Q: How can a nanobody grip a site where exposed strand backbone needs hydrogen-bond partners and hydrophobic side chains sit beside charged loops? The target is an SH3b domain-containing protein.

Target: MSLLAVLASGAQAVDYRSTARHGVIVYDAPADTASKRFILSANIPLEMLSEQGDWIRVRDRDGTLSWIKKSDVVARRYVQVSRMSAVHQAANKSSATIYKVERNVLLELLDSAGSGWLKVKHRDGPIGFIRIEDVWGA

Starting nanobody: QLQLVESGGGLVQAGGSMRLSCAASGSSDAPFTGWHRQAPGKQRELVAAINDFIIYEDDSVKGRFTISRDNTKNTVYLQMNSLKVEDTAVYYCARSRHLFDKPAYWGQGTQVTVSS

Folding the sequences together gives this model.
């Protein structure tokens, strides 16, 4: 029996996706006839839980479960700022703050920098580092 | 056309406080409002900037100056506390598309003079 298939299937990190565009609808069941729950902006991070046909079951930042069409998400990663937070020059507490970002701001996730830091970019600002505890979606 | 009008400048004793206002009228594709200052004989420098998402305050004024906004009045404020003689400058409101970009629009400036 091959243990490799089991290890590959069972191990790893939370799987996130982002909404593909503004106006994406989430549903209470995996059907076009189901009740619509929310309309989402572009680049909203969602935790991918399972897949059923053309539908994905997702969890949002508030812990709410819903269904989204597979065509309405992309693999490009974003994180959402949980509270006004500093973006730093380097991945450590003592490095200088470049700028602050407001709560709910979306940041493109470029890389995990280790030790609880993420390399991020806002369209309107330079690349920098934020603490993983200050965002959702990573 | 976008117009920017600064107000609130004047003379203040060192250690004092002052609030500058930048009222905007018209529309623009430049969402950052920045406060720049130019002391005599010096280059104009960005001291603070704000848009819907980002707040920047330069290291030289961090902890003493606070930028904020009131979207209902289309006005950006610069609260200046613990003023020092070296803060003496003409303060300009400006608008730009991105943080640290060269501004596309400038106000006429307001003089701030800090006396010892």
């Amino acid at each position: 029996m091959s243990l490799l298939a089991v290890l590959a299937s069972g191990a790893q990190a939370v799987d996130y996706r982002s909404t593909a565009r503004h106006g994406v609808i989430v549903y209470d069941a995996p059907a076009d006839t189901a009740s619509k729950r929310f309309i989402l902006s572009a680049n909203i991070p969602l935790e991918m839980l399972s897949e059923q046909g053309d539908w994905i079951r997702v969890r949002d930042r508030d812990g709410t479960l819903s269904w989204i069409k597979k065509s309405d998400v992309v693999a490009r990663r974003y994180v959402q700022v949980s509270r006004m937070s500093a973006v730093h020059q380097a991945a450590n507490k003592s490095s200088a703050t470049i700028y602050k970002v407001e709560r709910n701001v979306l940041l493109e996730l470029l890389d995990s920098a280790g030790s609880g830091w993420l390399k991020v970019k806002h369209r309107d600002g330079p690349i920098g580092f934020i603490r993983i505890e200050d965002v959702w979606g990573a | 056309q976008l117009q920017l009008v600064e107000s609130g400048g004047g003379l203040v004793q060192a250690g004092g406080s002052m609030r500058l206002s930048c009222a905007a009228s018209g529309s623009s594709d430049a969402p950052f409002t920045g406060w720049h200052r130019q002391a005599p004989g010096k280059q104009r420098e960005l001291v603070a900037a704000i848009n819907d998402f980002i707040i920047y305050e330069d290291d030289s004024v961090k902890g003493r100056f606070t930028i904020s906004r009131d979207n209902t009045k289309n006005t950006v404020y610069l609260q200046m506390n613990s003023l020092k003689v070296e803060d003496t400058a003409v303060y300009y409101c400006a608008r730009s598309r991105h943080l640290f970009d060269k501004p596309a629009y400038w106000g006429q400036g307001t003089q701030v003079t800090v006396s010892s």

A: It has to satisfy polar groups while covering nonpolar ones. The structures and binding effects here are model predictions, so experiments might disagree. Numbering is sequential along each chain, with no antibody scheme. Each variant is built on and compared with the incumbent, the best design so far.

Q: What happens to binding when the binder carries I54R and H98N?

A: It probably deteriorates sharply. In the incumbent, CDR2's I54 rests against target Y99, H122 and D124, and CDR3's H98 also meets D124. The variant has no reliable pose. Arginine may be too long and polar here, though either mutation could be responsible.

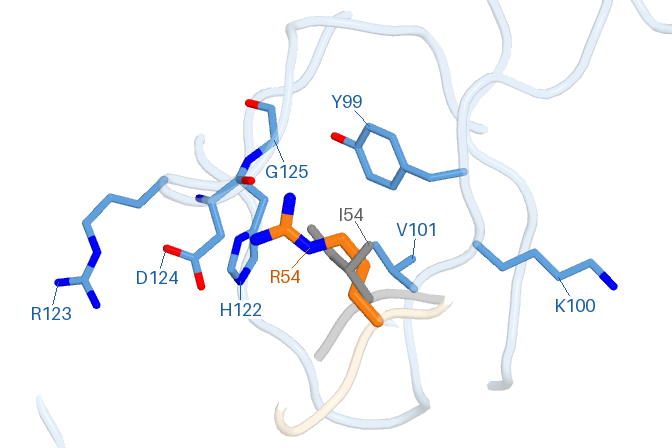
I54R overlaid on the incumbent's pose near target Y99, H122 and D124, with the old side chain gray, the new orange and target residues blue. Each close-up shows one of several predicted models, with close polar atoms joined by dashes; the text counts only contacts that most of the models share.

Q: Do F53N and I54Y push affinity up or down?

A: Far down, by prediction. Binder F53 pairs its backbone with target E102 and covers V105 and H122. The variant cannot be placed confidently; asparagine may sacrifice nonpolar contact while tyrosine crowds its neighbors.

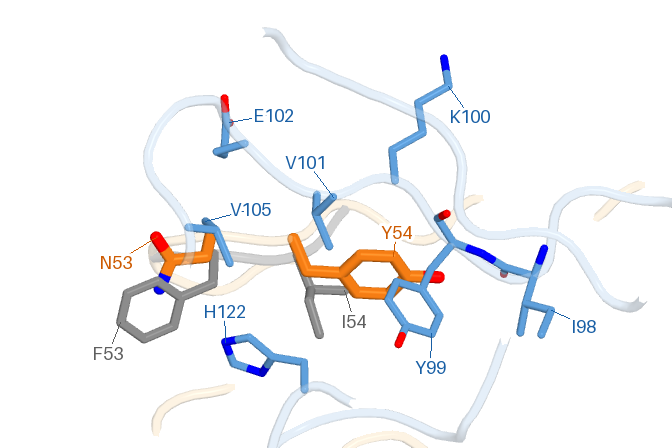
F53N and I54Y overlaid on the incumbent's pose near target Y99, V105 and H122.

Q: Are N51S and F53L tolerated without loss of affinity?

A: No, a large loss is predicted. CDR2's N51 hydrogen-bonds to target D124, which serine may be too short to reach. With no dependable pose and two mutations, leucine's share is unknown.

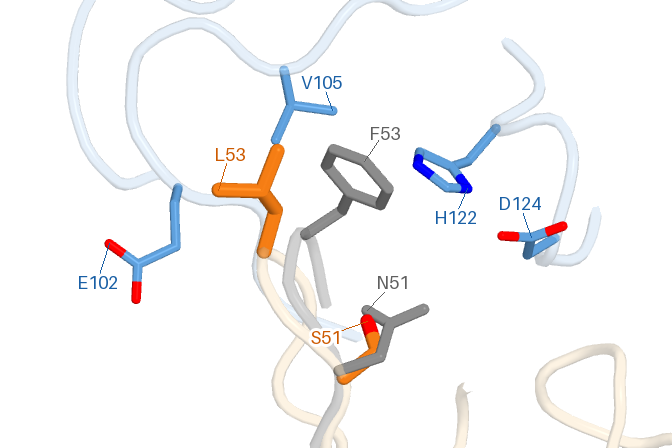
N51S and F53L beside target E102, V105, H122 and D124.

Q: What's the binding verdict on N51H and I55L?

A: Unfavorable: much weaker predicted binding. The pose is uncertain, but histidine may disrupt the bond to target D124. Binder I55 bonds to target K100 through its backbone, which leucine could in principle still do.

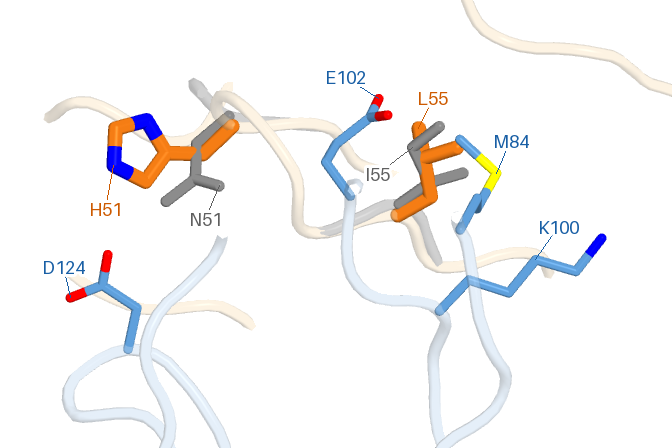
N51H and I55L overlaid on the incumbent's pose near target M84, K100 and D124.

Q: Is binding worse or better with F32V and F100V?

A: Much worse, in the model. CDR1's F32 lies against target D124, and CDR3's F100 against target P126. No convincing pose emerges; valine may lack the reach of either ring. The start remains the incumbent.

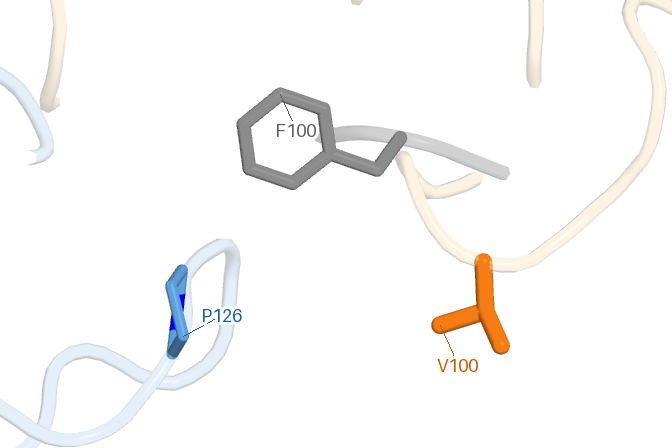
F100V overlaid on the incumbent's pose near target P126.

Q: What happens to binding with F53A and Y56H?

A: It probably improves, and both mutations carry forward. Binder A53 keeps the backbone bond to target E102 and the contacts with V105 and H122, so the ring seems dispensable. Where CDR2's Y56 only grazes target I98, histidine hydrogen-bonds to that residue's backbone. Binder I55 also gains contact with target M84. Either mutation could supply the benefit.

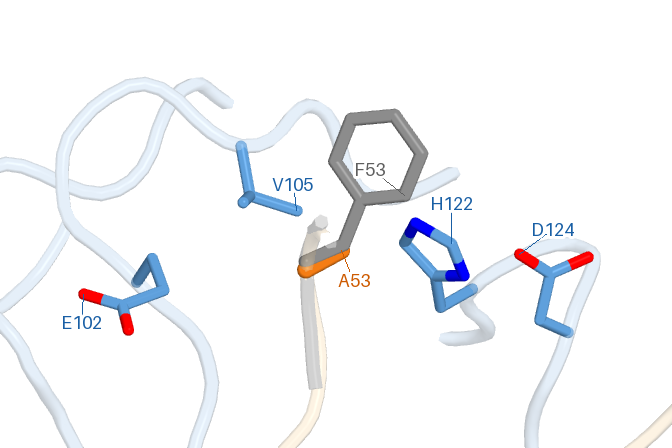
F53A beside target E102, V105 and H122.

Q: Do F32L and I54L move affinity up or down?

A: Up, by prediction, making this the incumbent. Binder L32 has no stable target contact, L54 keeps target Y99 and D124 but loses H122, and binder I55 leaves target M84. These lost contacts don't explain the gain.

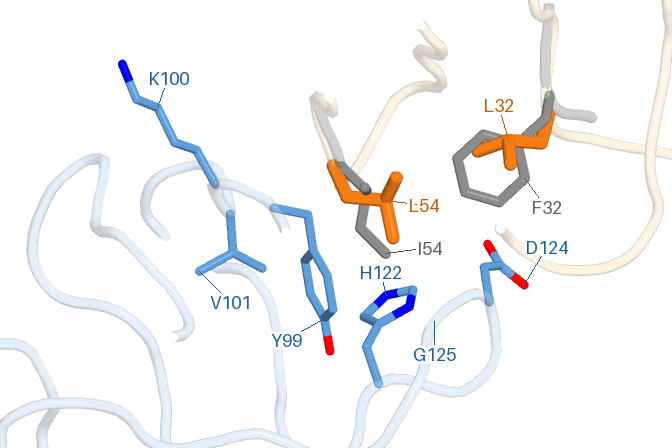
F32L and I54L beside target Y99, H122 and D124.

Q: Are A53E and H56Y tolerated?

A: No, predicted affinity falls steeply. There is no trustworthy pose. Glutamate would bring negative charge near target E102 and D124, and restoring tyrosine presumably forfeits the bond to target I98.

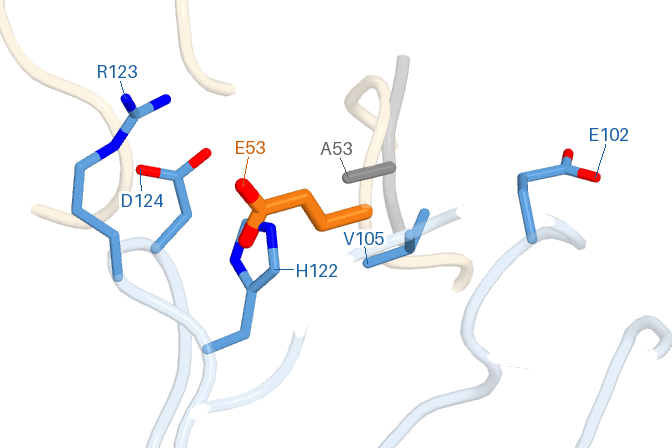
A53E overlaid on the incumbent's pose near target E102, H122 and D124.

Q: What's the verdict on A53R and F100V?

A: Unfavorable: far weaker binding is expected. Placement is uncertain, but arginine may fit poorly against target V105 and H122 despite the acids nearby. Valine also removes a ring that now contacts target I98 and P126.

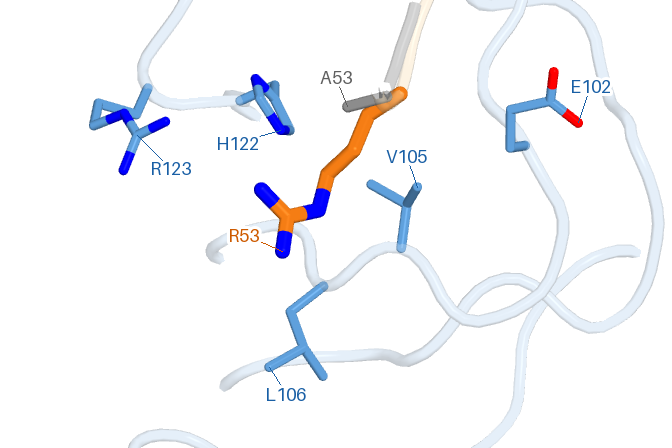
A53R overlaid on the incumbent's pose near target E102, V105 and H122.

Q: Is binding worse or better with A53K and L99F?

A: Far worse, as computed. CDR3's L99 nestles against target Y99 and P126 and pairs its backbone with D124. No reliable pose results; phenylalanine might disturb that fit, while lysine puts a long, charged chain in alanine's place.

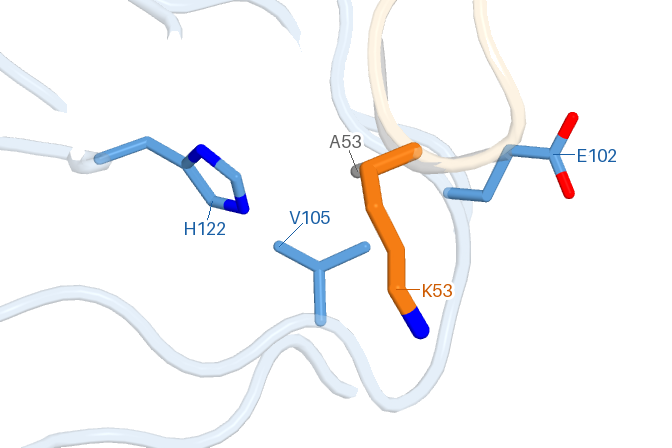
A53K beside target E102, V105 and H122.

Q: What happens to binding with A53G and R97S?

A: It probably deteriorates. Glycine keeps the backbone bond to target E102 but loses V105 and H122, suggesting that alanine's methyl is useful. CDR3 position 97 only brushes target D124 either way. New contacts from binder D52 and L54 to target H122, and binder I55 to target E102, apparently don't compensate.

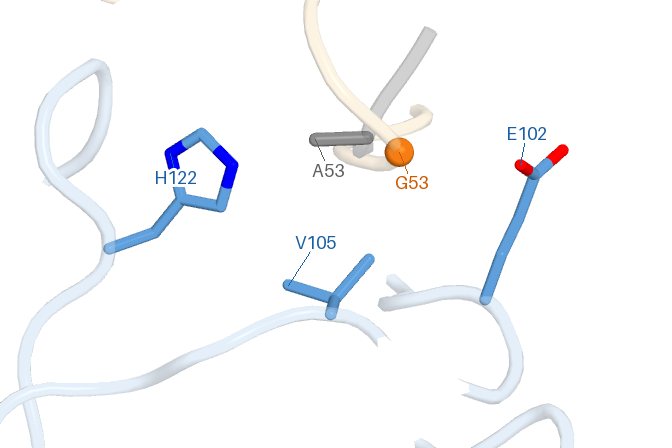
A53G beside target E102, V105 and H122.

Q: Do P31V and L54I send affinity up or down?

A: Up, in the model, and both are kept. The restored isoleucine regains target H122, and binder I55 again meets target M84. CDR1 position 31 hardly touches target D124 before or after. Since the opposite swap at 54 also accompanies a gain, isoleucine cannot simply take the credit.

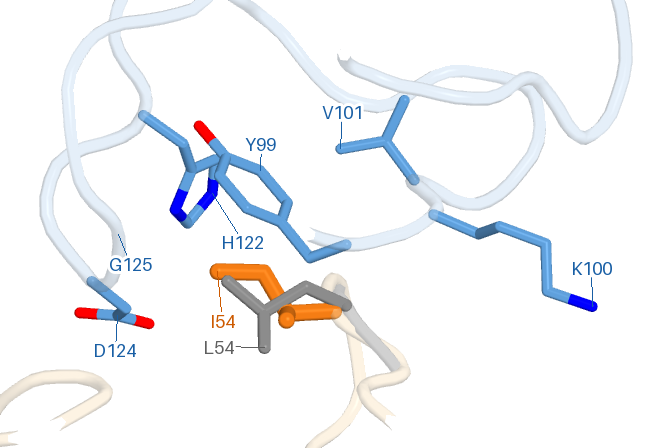
L54I beside target Y99, H122 and D124.

Q: Are N51Y and L99I tolerated without losing affinity?

A: No, a heavy loss is expected. The pose is unresolved. Tyrosine may be too bulky to replace asparagine's bond to target D124, and isoleucine's branch near the backbone may spoil the fit against target Y99 and P126.

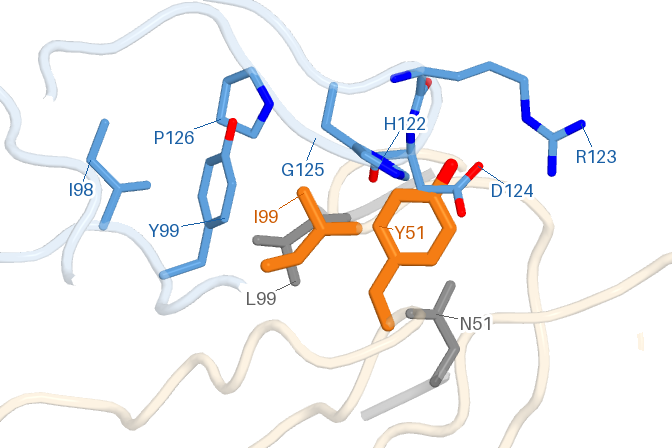
N51Y and L99I overlaid on the incumbent's pose near target Y99, D124 and P126.

Q: What's the binding verdict on A53T and H98Y?

A: Unfavorable: much weaker modelled binding. Threonine keeps alanine's contacts and adds a hydrogen bond to target H122. However, the incumbent's H98 touches target D124, G125 and P126 and bonds to G125's backbone, whereas tyrosine retains only D124. Binder I55 also loses target M84. These losses plausibly outweigh the added bond.

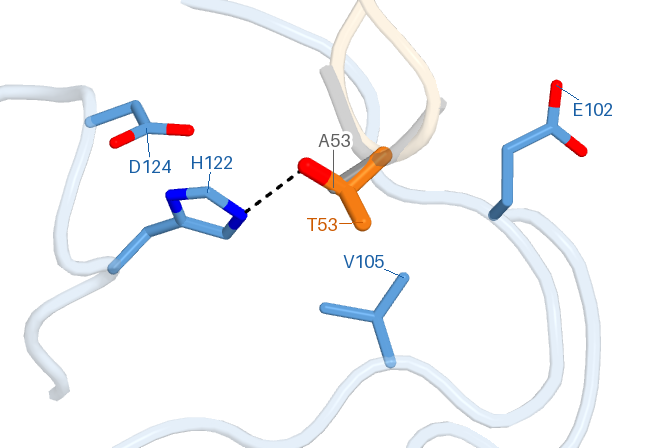
A53T beside target E102, V105 and H122.

Q: Is binding worse or better with I54L and L99T?

A: Much worse, by prediction, with no credible pose. Leucine at 54 is accommodated in an earlier incumbent, so suspicion falls on threonine, which offers target Y99 and P126 less nonpolar surface.

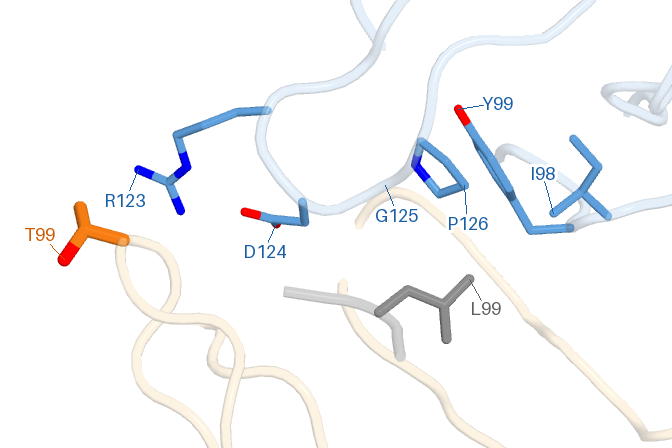
L99T overlaid on the incumbent's pose near target Y99, D124 and P126.

Q: What happens to binding with D52K and R97E?

A: It probably deteriorates greatly. Before and after, binder position 52 only skims target E102, and 97 target D124, so the contacts don't explain it. The charge reversals might alter loop shape or longer-range electrostatics.

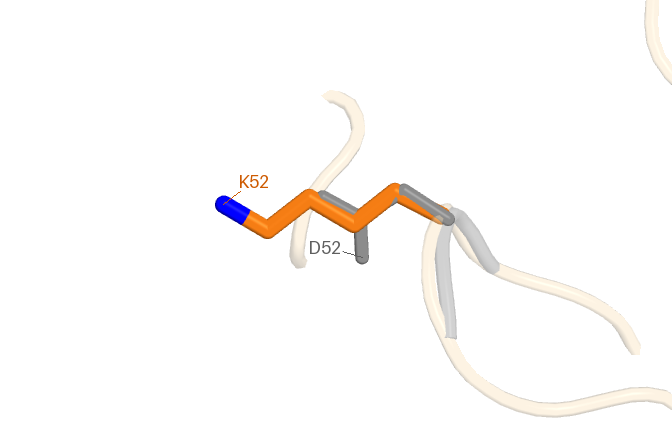
D52K on the binder, with no target residue close enough to draw.

Q: Do A53E and H98R push affinity up or down?

A: Far down, as computed. Glutamate keeps alanine's contacts and hydrogen-bonds to target H122, but sits near the like charge of D124. Arginine touches target D124 without histidine's hold on G125 and P126, and binder I55 loses target M84. Repulsion and a looser grip on the loop may both contribute.

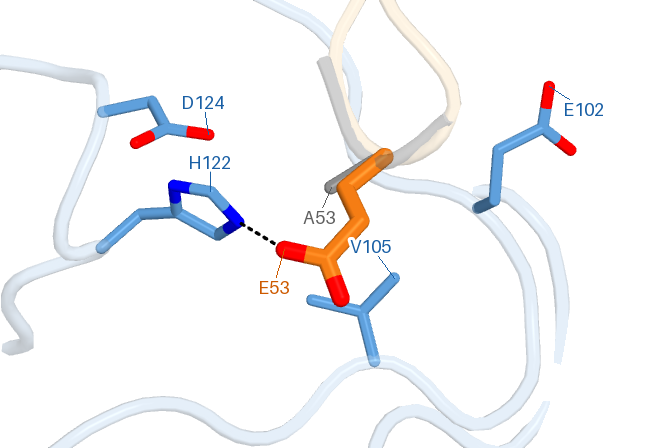
A53E beside target E102, V105, H122 and D124.

Q: Which design ranks highest overall?

A: The one carrying P31V, F32L, F53A and Y56H, with a confidently modelled interface and far better predicted binding than the start.

Its sequence: QLQLVESGGGLVQAGGSMRLSCAASGSSDAVLTGWHRQAPGKQRELVAAINDAIIHEDDSVKGRFTISRDNTKNTVYLQMNSLKVEDTAVYYCARSRHLFDKPAYWGQGTQVTVSS

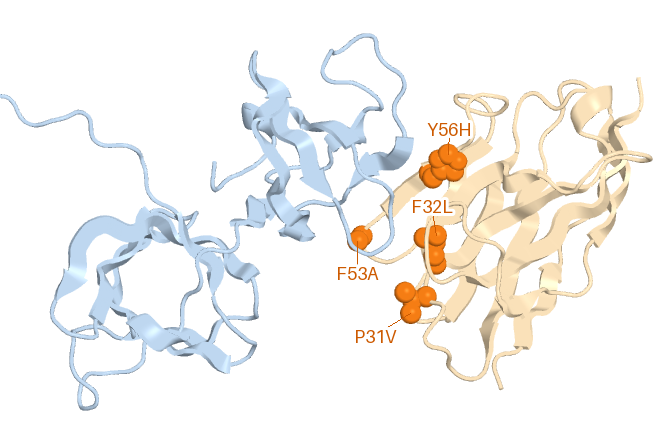
The final complex, with the target pale blue, the binder pale orange and side chains differing from the start as orange spheres.

Q: What does this target want from a binder?

A: The predictions favor a CDR2 that pairs with the target's backbone: binder 53 with target E102, and binder 55 with target K100. Binder H56 and framework K62 add bonds to the backbones of target I98 and T97. Alanine suits binder position 53, isoleucine or leucine suits 54 against target Y99, and asparagine suits 51 opposite target D124.

In CDR3, they favor H98 for its bond to target G125, L99 for its backbone bond to target D124 and fit against Y99 and P126, and F100 to cover target I98 and P126.

Because the mutations come in pairs, individual preferences remain inferences. Still, the predictions argue against charge or glycine at binder 53, large polar residues at 54, reversing the charges at 52 and 97 together, and replacing N51, H98, L99 or F100.